Engineer: What is the target, and where does the antibody meet it?

Analyst: It is an FHA domain-containing protein from Mycobacterium kubicae, possibly just one domain of it. The site is an arginine-rich surface of strands and loops. All structures and outcomes here are computed, with binding judged from modelled interfaces rather than measured.

Engineer: The target sequence is: MRSRVRATVGRSSTNDIVLDDGLVSRVHAILVSTSAGVEIRDINSRNGTFVNGSRVGRALLRNGDIVTIGNTAFAVSGTELVPYRSRPAGCAPVSWRRPAW

The starting antibody Fv is: VH: QVQLQQSGPGLVKPSQTLSLTCGISGDSLSSSGSVLNWLRQSPSRGLEWLGRTLLFSKVFNDYAVSMKSRITINPDTSRNQFSLQLNSVTPEDTAVYYCARFFEGSTKGGPGGGGVWGRGTLVTVSS VL: QSVLTQPPSASGTPGQRVTISCSGSSSNIGSSTVNWYQQVPGKPPKLLIYYSNKRPSGVSDRFSGSKSGTSASLAISGLQSEDEADYYCEAIDPYSEDYVFGGGTKLTVL

Predicted complex (target, then binder):
Amino acid sequence: MRSRVRATVGRSSTNDIVLDDGLVSRVHAILVSTSAGVEIRDINSRNGTFVNGSRVGRALLRNGDIVTIGNTAFAVSGTELVPYRSRPAGCAPVSWRRPAW
Amino acid sequence: QVQLQQSGPGLVKPSQTLSLTCGISGDSLSSSGSVLNWLRQSPSRGLEWLGRTLLFSKVFNDYAVSMKSRITINPDTSRNQFSLQLNSVTPEDTAVYYCARFFEGSTKGGPGGGGVWGRGTLVTVSS
Amino acid sequence: QSVLTQPPSASGTPGQRVTISCSGSSSNIGSSTVNWYQQVPGKPPKLLIYYSNKRPSGVSDRFSGSKSGTSASLAISGLQSEDEADYYCEAIDPYSEDYVFGGGTKLTVL
Repeated sequence: MRSRVRATVGRSSTNDIVLDDGLVSRVHAILVSTSAGVEIRDINSRNGTFVNGSRVGRALLRNGDIVTIGNTAFAVSGTELVPYRSRPAGCAPVSWRRPAW
Repeated sequence: QVQLQQSGPGLVKPSQTLSLTCGISGDSLSSSGSVLNWLRQSPSRGLEWLGRTLLFSKVFNDYAVSMKSRITINPDTSRNQFSLQLNSVTPEDTAVYYCARFFEGSTKGGPGGGGVWGRGTLVTVSS
Repeated sequence: QSVLTQPPSASGTPGQRVTISCSGSSSNIGSSTVNWYQQVPGKPPKLLIYYSNKRPSGVSDRFSGSKSGTSASLAISGLQSEDEADYYCEAIDPYSEDYVFGGGTKLTVL
């Protein structure tokens, strides 16, 4: 099956999902549609891409997976990456910029 | 097998533009997540990363800070090639130039990691 | 001048363990991962170690990497004559995101 890049993730403002985070590479990762679902693929990032705490080169994303890039974490919900709040007592806003895709 | 075939002149005069081309065989240039790099190596400067291009839904270019005023890297999907242009060369630009291609989503890091490298092209900048 | 400092040479005899150091700063090695490359004369570099301590498939387990503070180290155990090569460390400058290489270490197997 043909794979298709759905979104780019990175610190640069040219990405589809922009992370205002110094630990995130300018072009950090991509989200790719495949016949098996959506994969996240790390693009030689400085600090890596993590899924459920494990550093990955690529991983098929399932509902409830936690993706960590730099200081930012997301939960996978269907075809979306939504901000993940790891500390319910924390009231500080999560620094986050995302488009819908 | 994916292979990289480098081409371009081995001698360039000072102040002119160094131009090199890297052809890809065995796969498409626009394969999802490919990272297309240029590097060089000289006795005086060692191994240097020059820049990269990524051909996704849009083109991303990252150039080394020291090169960004003089360098252009362009993909050419119709010829399955990508190029390096370095303007206003001096003898300090004499080096072996490498192209390298990564597969996206590799667990291997860094430029050239897990991917394929060209054989290198010696470019001499001299009158 | 490289921002990553390596000794210019190292040597050992077959069967020995040799280490090659790479010194950087808190902003590069201290905050990111280190890769190591082997270059046999006349060939392009080959990745030996990524993410500071991991080996690609096909790289002997005689090669290992580590990182502590602002320094990284490549260790080669059971030294063999084919290990004679140049070795480069590499890290990312966190501000420019340039890949930066150490000056290289020429390993001689005696």

Numbering runs sequentially along each chain. How do they fit together?

Analyst: Heavy Phe56 and Phe60 lie against a patch that includes target Thr8, Val27 and Ile30. Heavy Asp62, heavy Glu104 and light Glu97 form salt bridges with target arginines. Each round is compared with the parent, the best design so far.

Engineer: What happens with light Thr33 to Glu, in CDR-L1?

Analyst: It ranks worse, so the parent stays. The threonine only grazes target Arg55. An acid might seem a natural partner for that arginine, but the model cannot place this variant with confidence, leaving no contacts to explain the result.

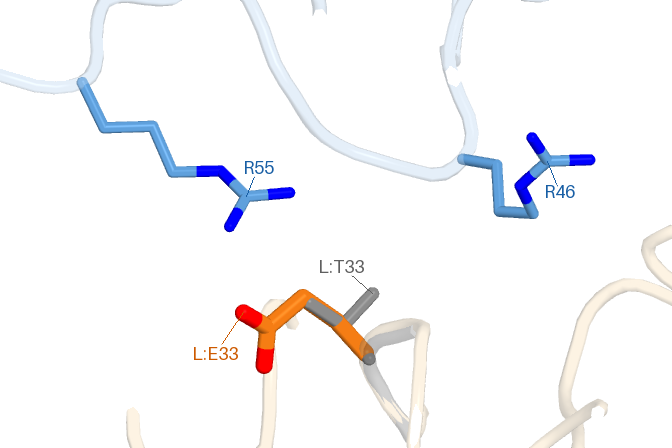
Light Thr33 to Glu, overlaid on the parent's pose near target Arg46 and Arg55, with the old side chain gray, the new one orange and target residues blue. The close-ups each come from a single predicted structure, whose polar contacts are dashed; the text goes by what most predictions agree on, which may be fewer bonds.

Engineer: And light Asp93 to Glu, in CDR-L3?

Analyst: The calculation favors it, and it becomes the parent. The charge is unchanged, and the longer side chain still only brushes target Arg46. Heavy Glu104 even loses a backbone hydrogen bond to target Arg58, so the contacts do not account for the gain.

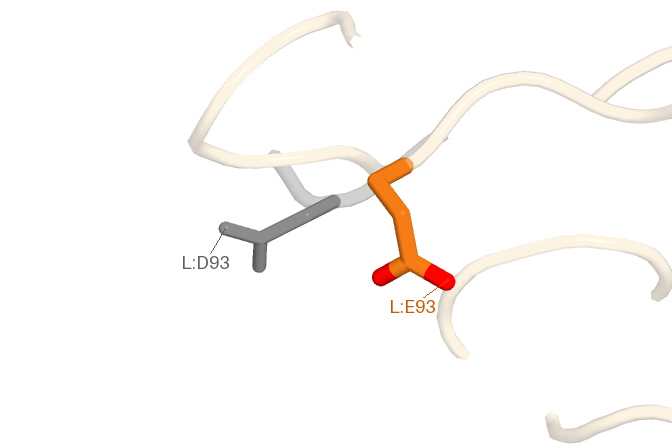
Light Asp93 to Glu, with no target residue near enough to draw.

Engineer: How about heavy Thr107 to Ser, in CDR-H3?

Analyst: It ranks about the same and is not kept. Threonine rests against target Arg58, while serine, a methyl group smaller, has no lasting contact. That packing appears to matter little.

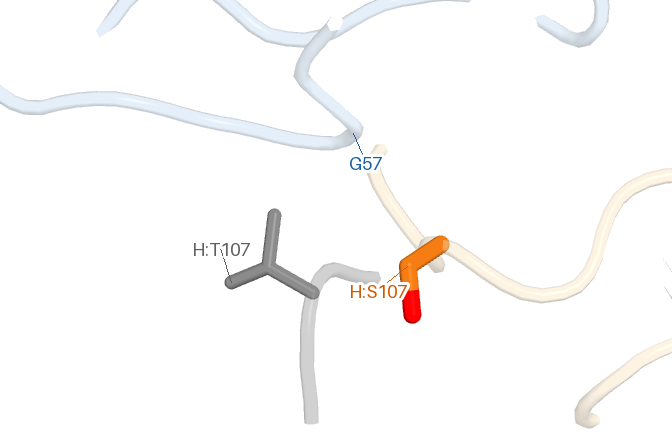
Heavy Thr107 to Ser near target Gly57, with the parent overlaid on the new pose.

Engineer: What does heavy Ser57 to Thr do in CDR-H2?

Analyst: It is predicted to strengthen binding and is carried forward. Serine only skims target Val5, Thr8 and Asp16. Threonine packs against Val5 and Ala7 and hydrogen-bonds to Asp16. Its added methyl probably supplies nonpolar contact while its branching helps orient the hydroxyl.

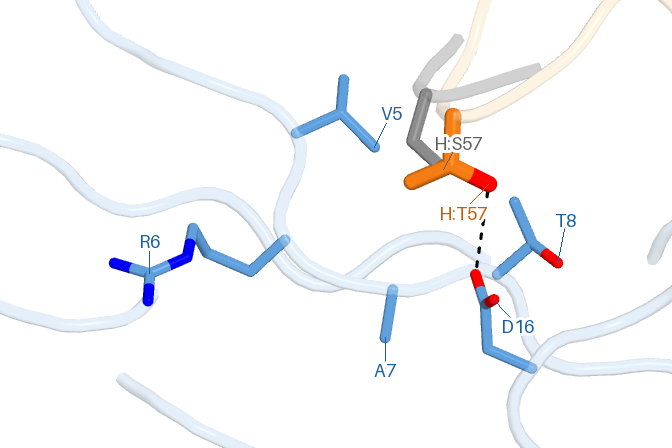
Heavy Ser57 to Thr with target Val5, Arg6, Ala7, Thr8 and Asp16.

Engineer: What about heavy Gly109 to Asp, in CDR-H3?

Analyst: The ranking is essentially unchanged, and the parent stays. Neither residue keeps contact with the target, so the new charge finds no partner there.

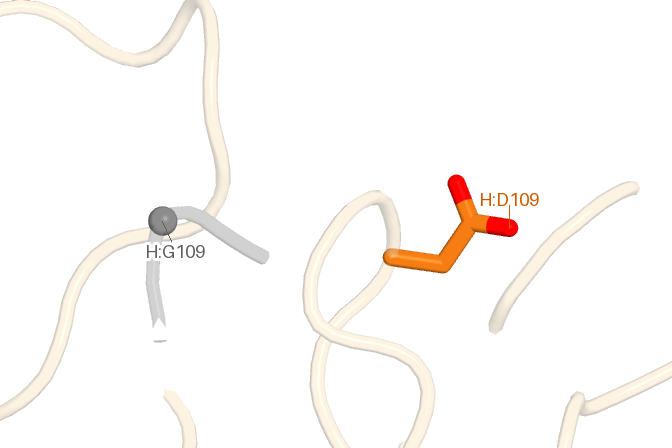
Heavy Gly109 to Asp, with the parent overlaid on the new pose and no target residue close enough to show.

Engineer: And heavy Phe56 to Ile, in CDR-H2?

Analyst: This variant is expected to be a weaker binder and is dropped. The ring spans target Val5, Thr8, Val27, Ile30 and Ile43, whereas isoleucine reaches only Val5 and Thr8. Heavy Thr57 loses its hold on Val5 and Asp16, and light Ile92 leaves target Asn44, though heavy Val35 picks up Ile43. The patch seems to need a broad side chain as well as a hydrophobic one.

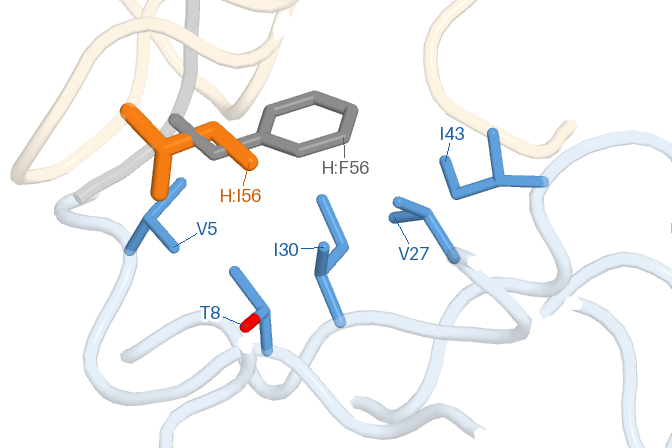
Heavy Phe56 to Ile with target Val5, Thr8, Val27, Ile30 and Ile43.

Engineer: How does light Tyr51 to Ile fare in CDR-L2?

Analyst: It ranks level with the parent, which stays. Tyrosine lies against target Gly57, and isoleucine against Arg55 instead. One packing contact apparently substitutes for the other, so this spot does not seem to require a ring.

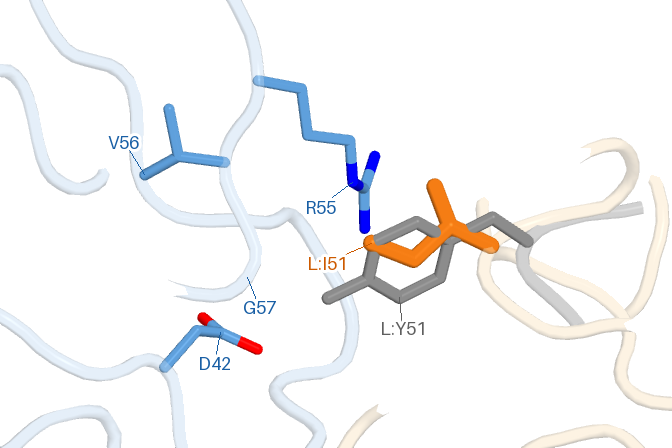
Light Tyr51 to Ile with target Asp42, Arg55, Val56 and Gly57.

Engineer: What about light Ser96 to Ala, in CDR-L3?

Analyst: It is far less likely to bind, by the model, and is discarded. The serine's backbone hydrogen-bonds to target Arg26, while the variant has no reliable pose. Alanine has the same backbone atoms, so the lost hydroxyl may help shape the loop, but that is an inference.

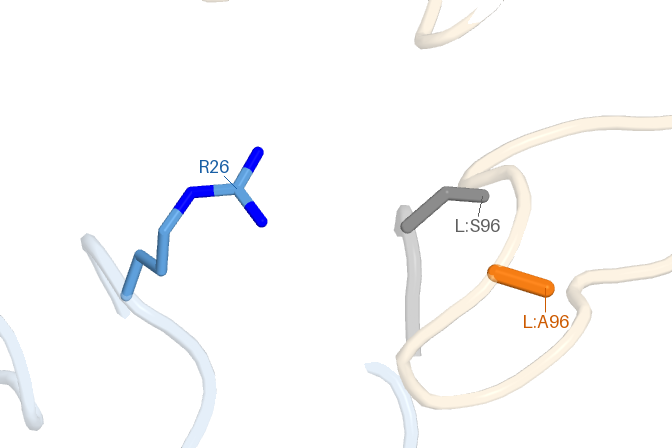
Light Ser96 to Ala, overlaid on the parent's pose beside target Arg26.

Engineer: What if heavy Gly33 to Asp, in CDR-H1, comes with heavy Gly112 to Asn, in CDR-H3?

Analyst: The pair ranks better and becomes the parent. Gly33 hardly reaches target Val5 and Ile30, but Asp33 forms salt bridges with Arg6 and Arg41. Position 112 has no stable contact either way. Heavy Val35 and Arg52 now engage target Ile43, heavy Phe56 trades Val27 and Ile43 for Arg6, and heavy Leu54 leaves Val27. The salt bridges are a plausible cause, though neither mutation is tested alone.

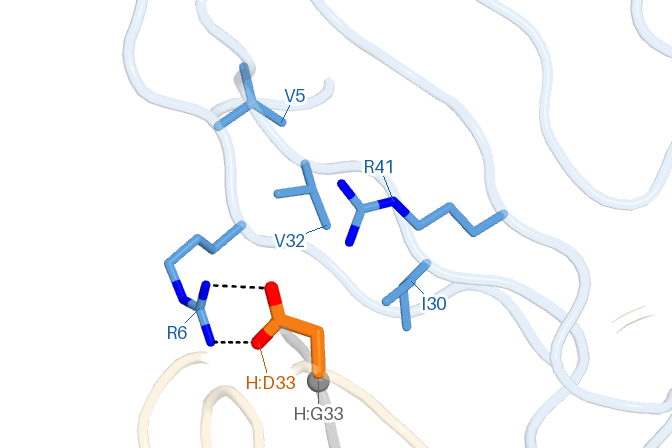
Heavy Gly33 to Asp with target Val5, Arg6, Ile30, Val32 and Arg41.

Engineer: And heavy Lys108 to Arg, in CDR-H3?

Analyst: The calculation strongly disfavors it, so the parent stands. Neither side chain holds on to the target, yet light Tyr99 loses its hydrogen bond to the backbone of target Asn44. The effect may be indirect, and the contacts do not explain its size.

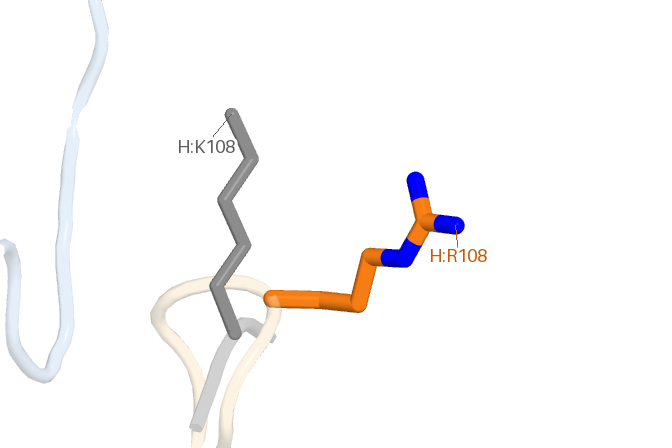
Heavy Lys108 to Arg, with no target residue within drawing range.

Engineer: What about heavy Lys108 to Arg together with light Thr33 to Asp?

Analyst: That ranks worse than the parent and is not kept. Arg108 now hydrogen-bonds to target Asn44, and light Asp33 turns a glancing contact with Arg55 into a salt bridge. Heavy Glu104 gains target Arg41, and heavy Gly105 bonds with Asp42. However, heavy Phe103 and light Tyr99 both lose hydrogen bonds to Asn44. The drop is smaller than with Arg108 alone, so the aspartate may partly compensate.

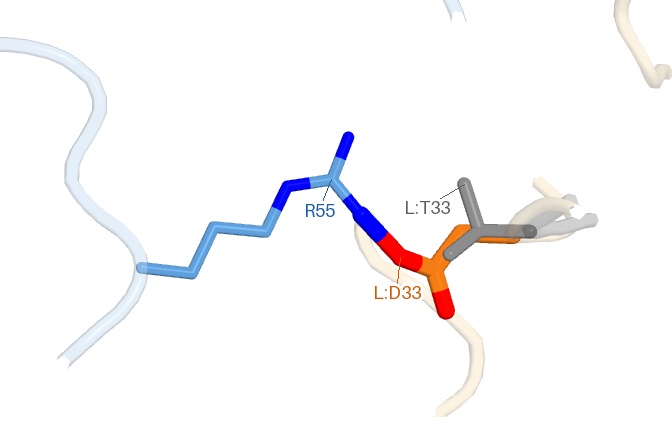
Light Thr33 to Asp beside target Arg55.

Engineer: And light Thr33 to Asp with heavy Gly109 to Asp?

Analyst: The calculation shows no real preference, so the parent remains. Light Asp33 packs against target Arg55 and forms a salt bridge that threonine cannot, while heavy position 109 stays out of steady contact. A new salt bridge does not guarantee a better ranking.

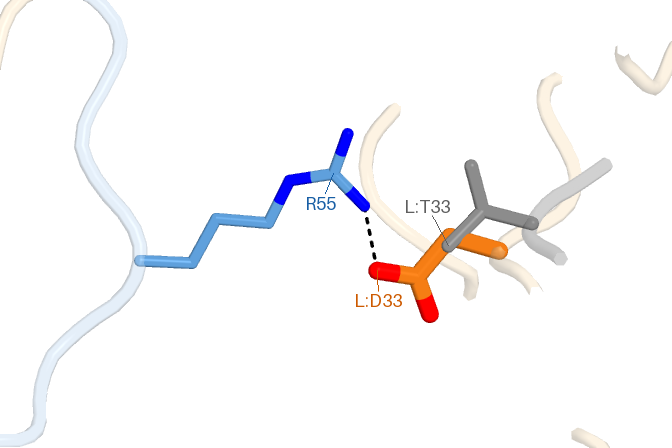
Light Thr33 to Asp with target Arg55.

Engineer: How do heavy Ser106 to Glu and heavy Gly109 to Asp do together in CDR-H3?

Analyst: They are predicted to weaken binding greatly and are dropped. Serine grazes target Gly57, and glutamate merely grazes Gly57 and Arg58. Position 109 still has no firm contact. Light Tyr99 gains a hydrogen bond to target Asn44, but heavy Val35 and Arg52 lose Ile43, and heavy Phe56 loses Ala7. Extra acids near heavy Glu104 may unsettle the loop, though the blame cannot be pinned on either mutation.

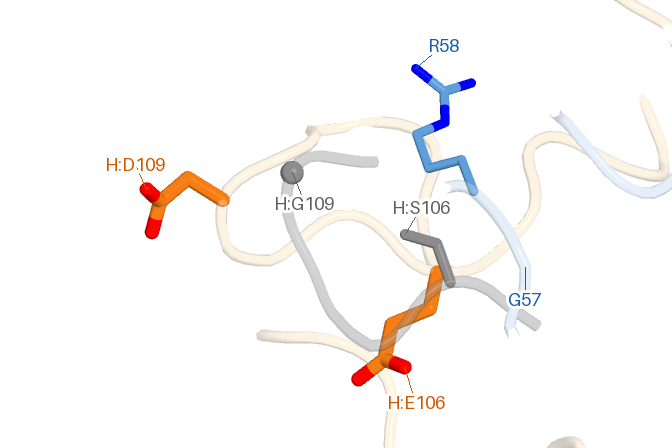
Heavy Ser106 to Glu and heavy Gly109 to Asp, with target Gly57 and Arg58.

Engineer: What does heavy Thr107 to Ser do on this parent?

Analyst: It again ranks about the same and is left out. Here neither residue keeps contact with the target, which fits the methyl group being dispensable.

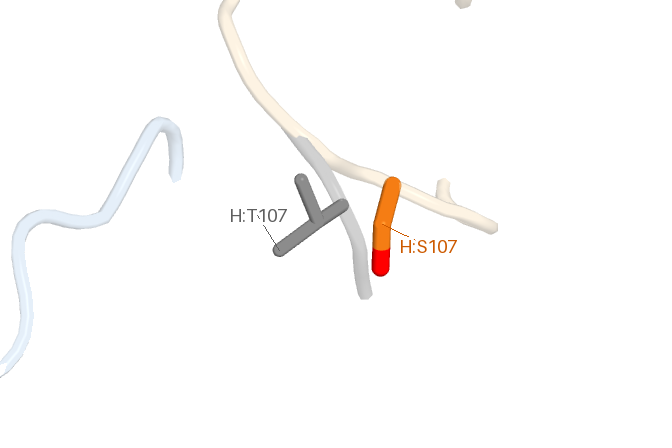
Heavy Thr107 to Ser, with no target residue near enough to appear.

Engineer: What about heavy Phe102 to Ile with heavy Glu104 to Arg, both in CDR-H3?

Analyst: The variant is expected to be a much weaker binder, and the parent is retained. Phe102 only brushes target Asn44, while Glu104 forms a salt bridge with Arg58. Both replacements make backbone hydrogen bonds to Asn44, and Arg104 packs against it, but that salt bridge is gone. Heavy Asp33 swaps target Arg6 for Arg58, heavy Ser32 gains Arg41, heavy Arg52 loses Ile43, and heavy Phe103 loses Asn44. Reversing a charge near arginines is a plausible cause, but the mutations are not separated.

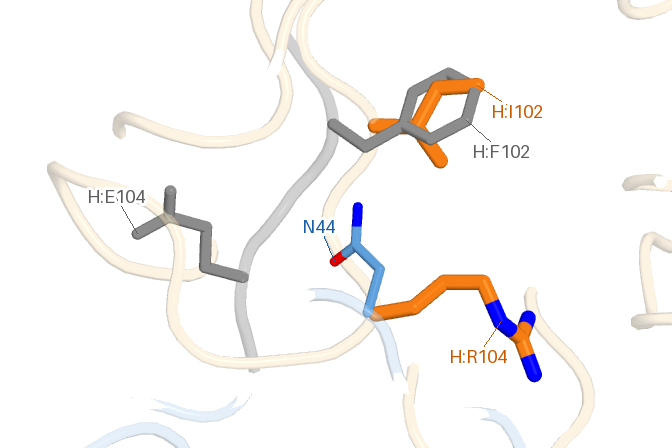
Heavy Glu104 to Arg and heavy Phe102 to Ile beside target Asn44, with the parent overlaid on the new pose.

Engineer: And heavy Gly109 to Asp alone, on this parent?

Analyst: It ranks worse, so glycine stays. Where glycine has no steady contact, aspartate just skims target Arg58, and light Tyr99 loses its bond to the Asn44 backbone. The same mutation is neutral in an earlier parent, so its cost seems to depend on the surrounding sequence.

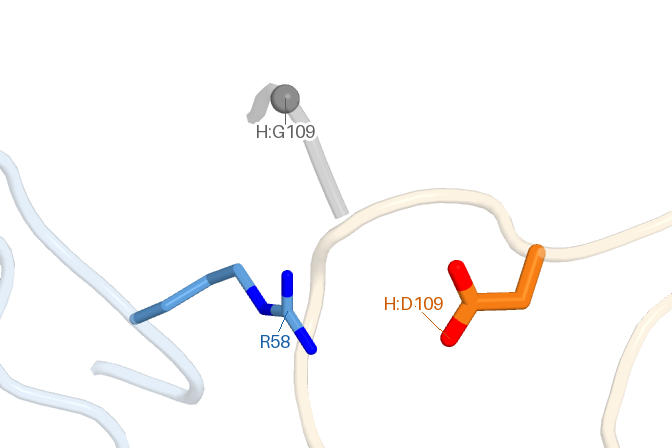
Heavy Gly109 to Asp near target Arg58, with the parent overlaid on the new pose.

Engineer: Which design comes out best overall?

Analyst: The one carrying light Asp93 to Glu, heavy Ser57 to Thr, heavy Gly33 to Asp and heavy Gly112 to Asn. It ranks far better than the start, with moderate confidence in its predicted interface.

Its sequence is: VH: QVQLQQSGPGLVKPSQTLSLTCGISGDSLSSSDSVLNWLRQSPSRGLEWLGRTLLFTKVFNDYAVSMKSRITINPDTSRNQFSLQLNSVTPEDTAVYYCARFFEGSTKGGPNGGGVWGRGTLVTVSS VL: QSVLTQPPSASGTPGQRVTISCSGSSSNIGSSTVNWYQQVPGKPPKLLIYYSNKRPSGVSDRFSGSKSGTSASLAISGLQSEDEADYYCEAIEPYSEDYVFGGGTKLTVL

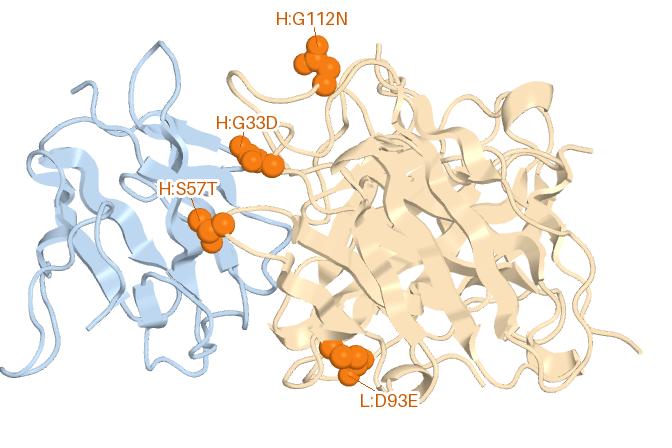
The whole final complex, with the target pale blue, the antibody pale orange and side chains that differ from the start as orange spheres.

Engineer: So what does this target want from a binder?

Analyst: The predictions favor acids placed directly against its arginines: heavy Asp33 at target Arg6 and Arg41, heavy Asp62 at Arg26, heavy Glu104 at Arg58, and light Glu97 at Arg11. They also favor a broad aromatic at heavy 56, over target Thr8 and Ile30, with threonine at heavy 57. Heavy Phe60 extends that packing, and light Ile92 and Pro94 lie against target Arg46.

Light Ser96 is worth preserving beside target Arg26, as are the hydrogen bonds from heavy Arg52 to target Ile43 and from heavy Phe103 and light Tyr99 to Asn44. Light 51 tolerates isoleucine, and heavy 107 tolerates serine.

The calculations disfavor isoleucine at heavy 56, alanine at light 96, glutamate at light 33, arginine at heavy 108, and the paired change to heavy Ile102 and Arg104. Extra acids at heavy 106 and 109 are also best avoided: even on this arginine-rich surface, negative charge alone does not improve predicted binding.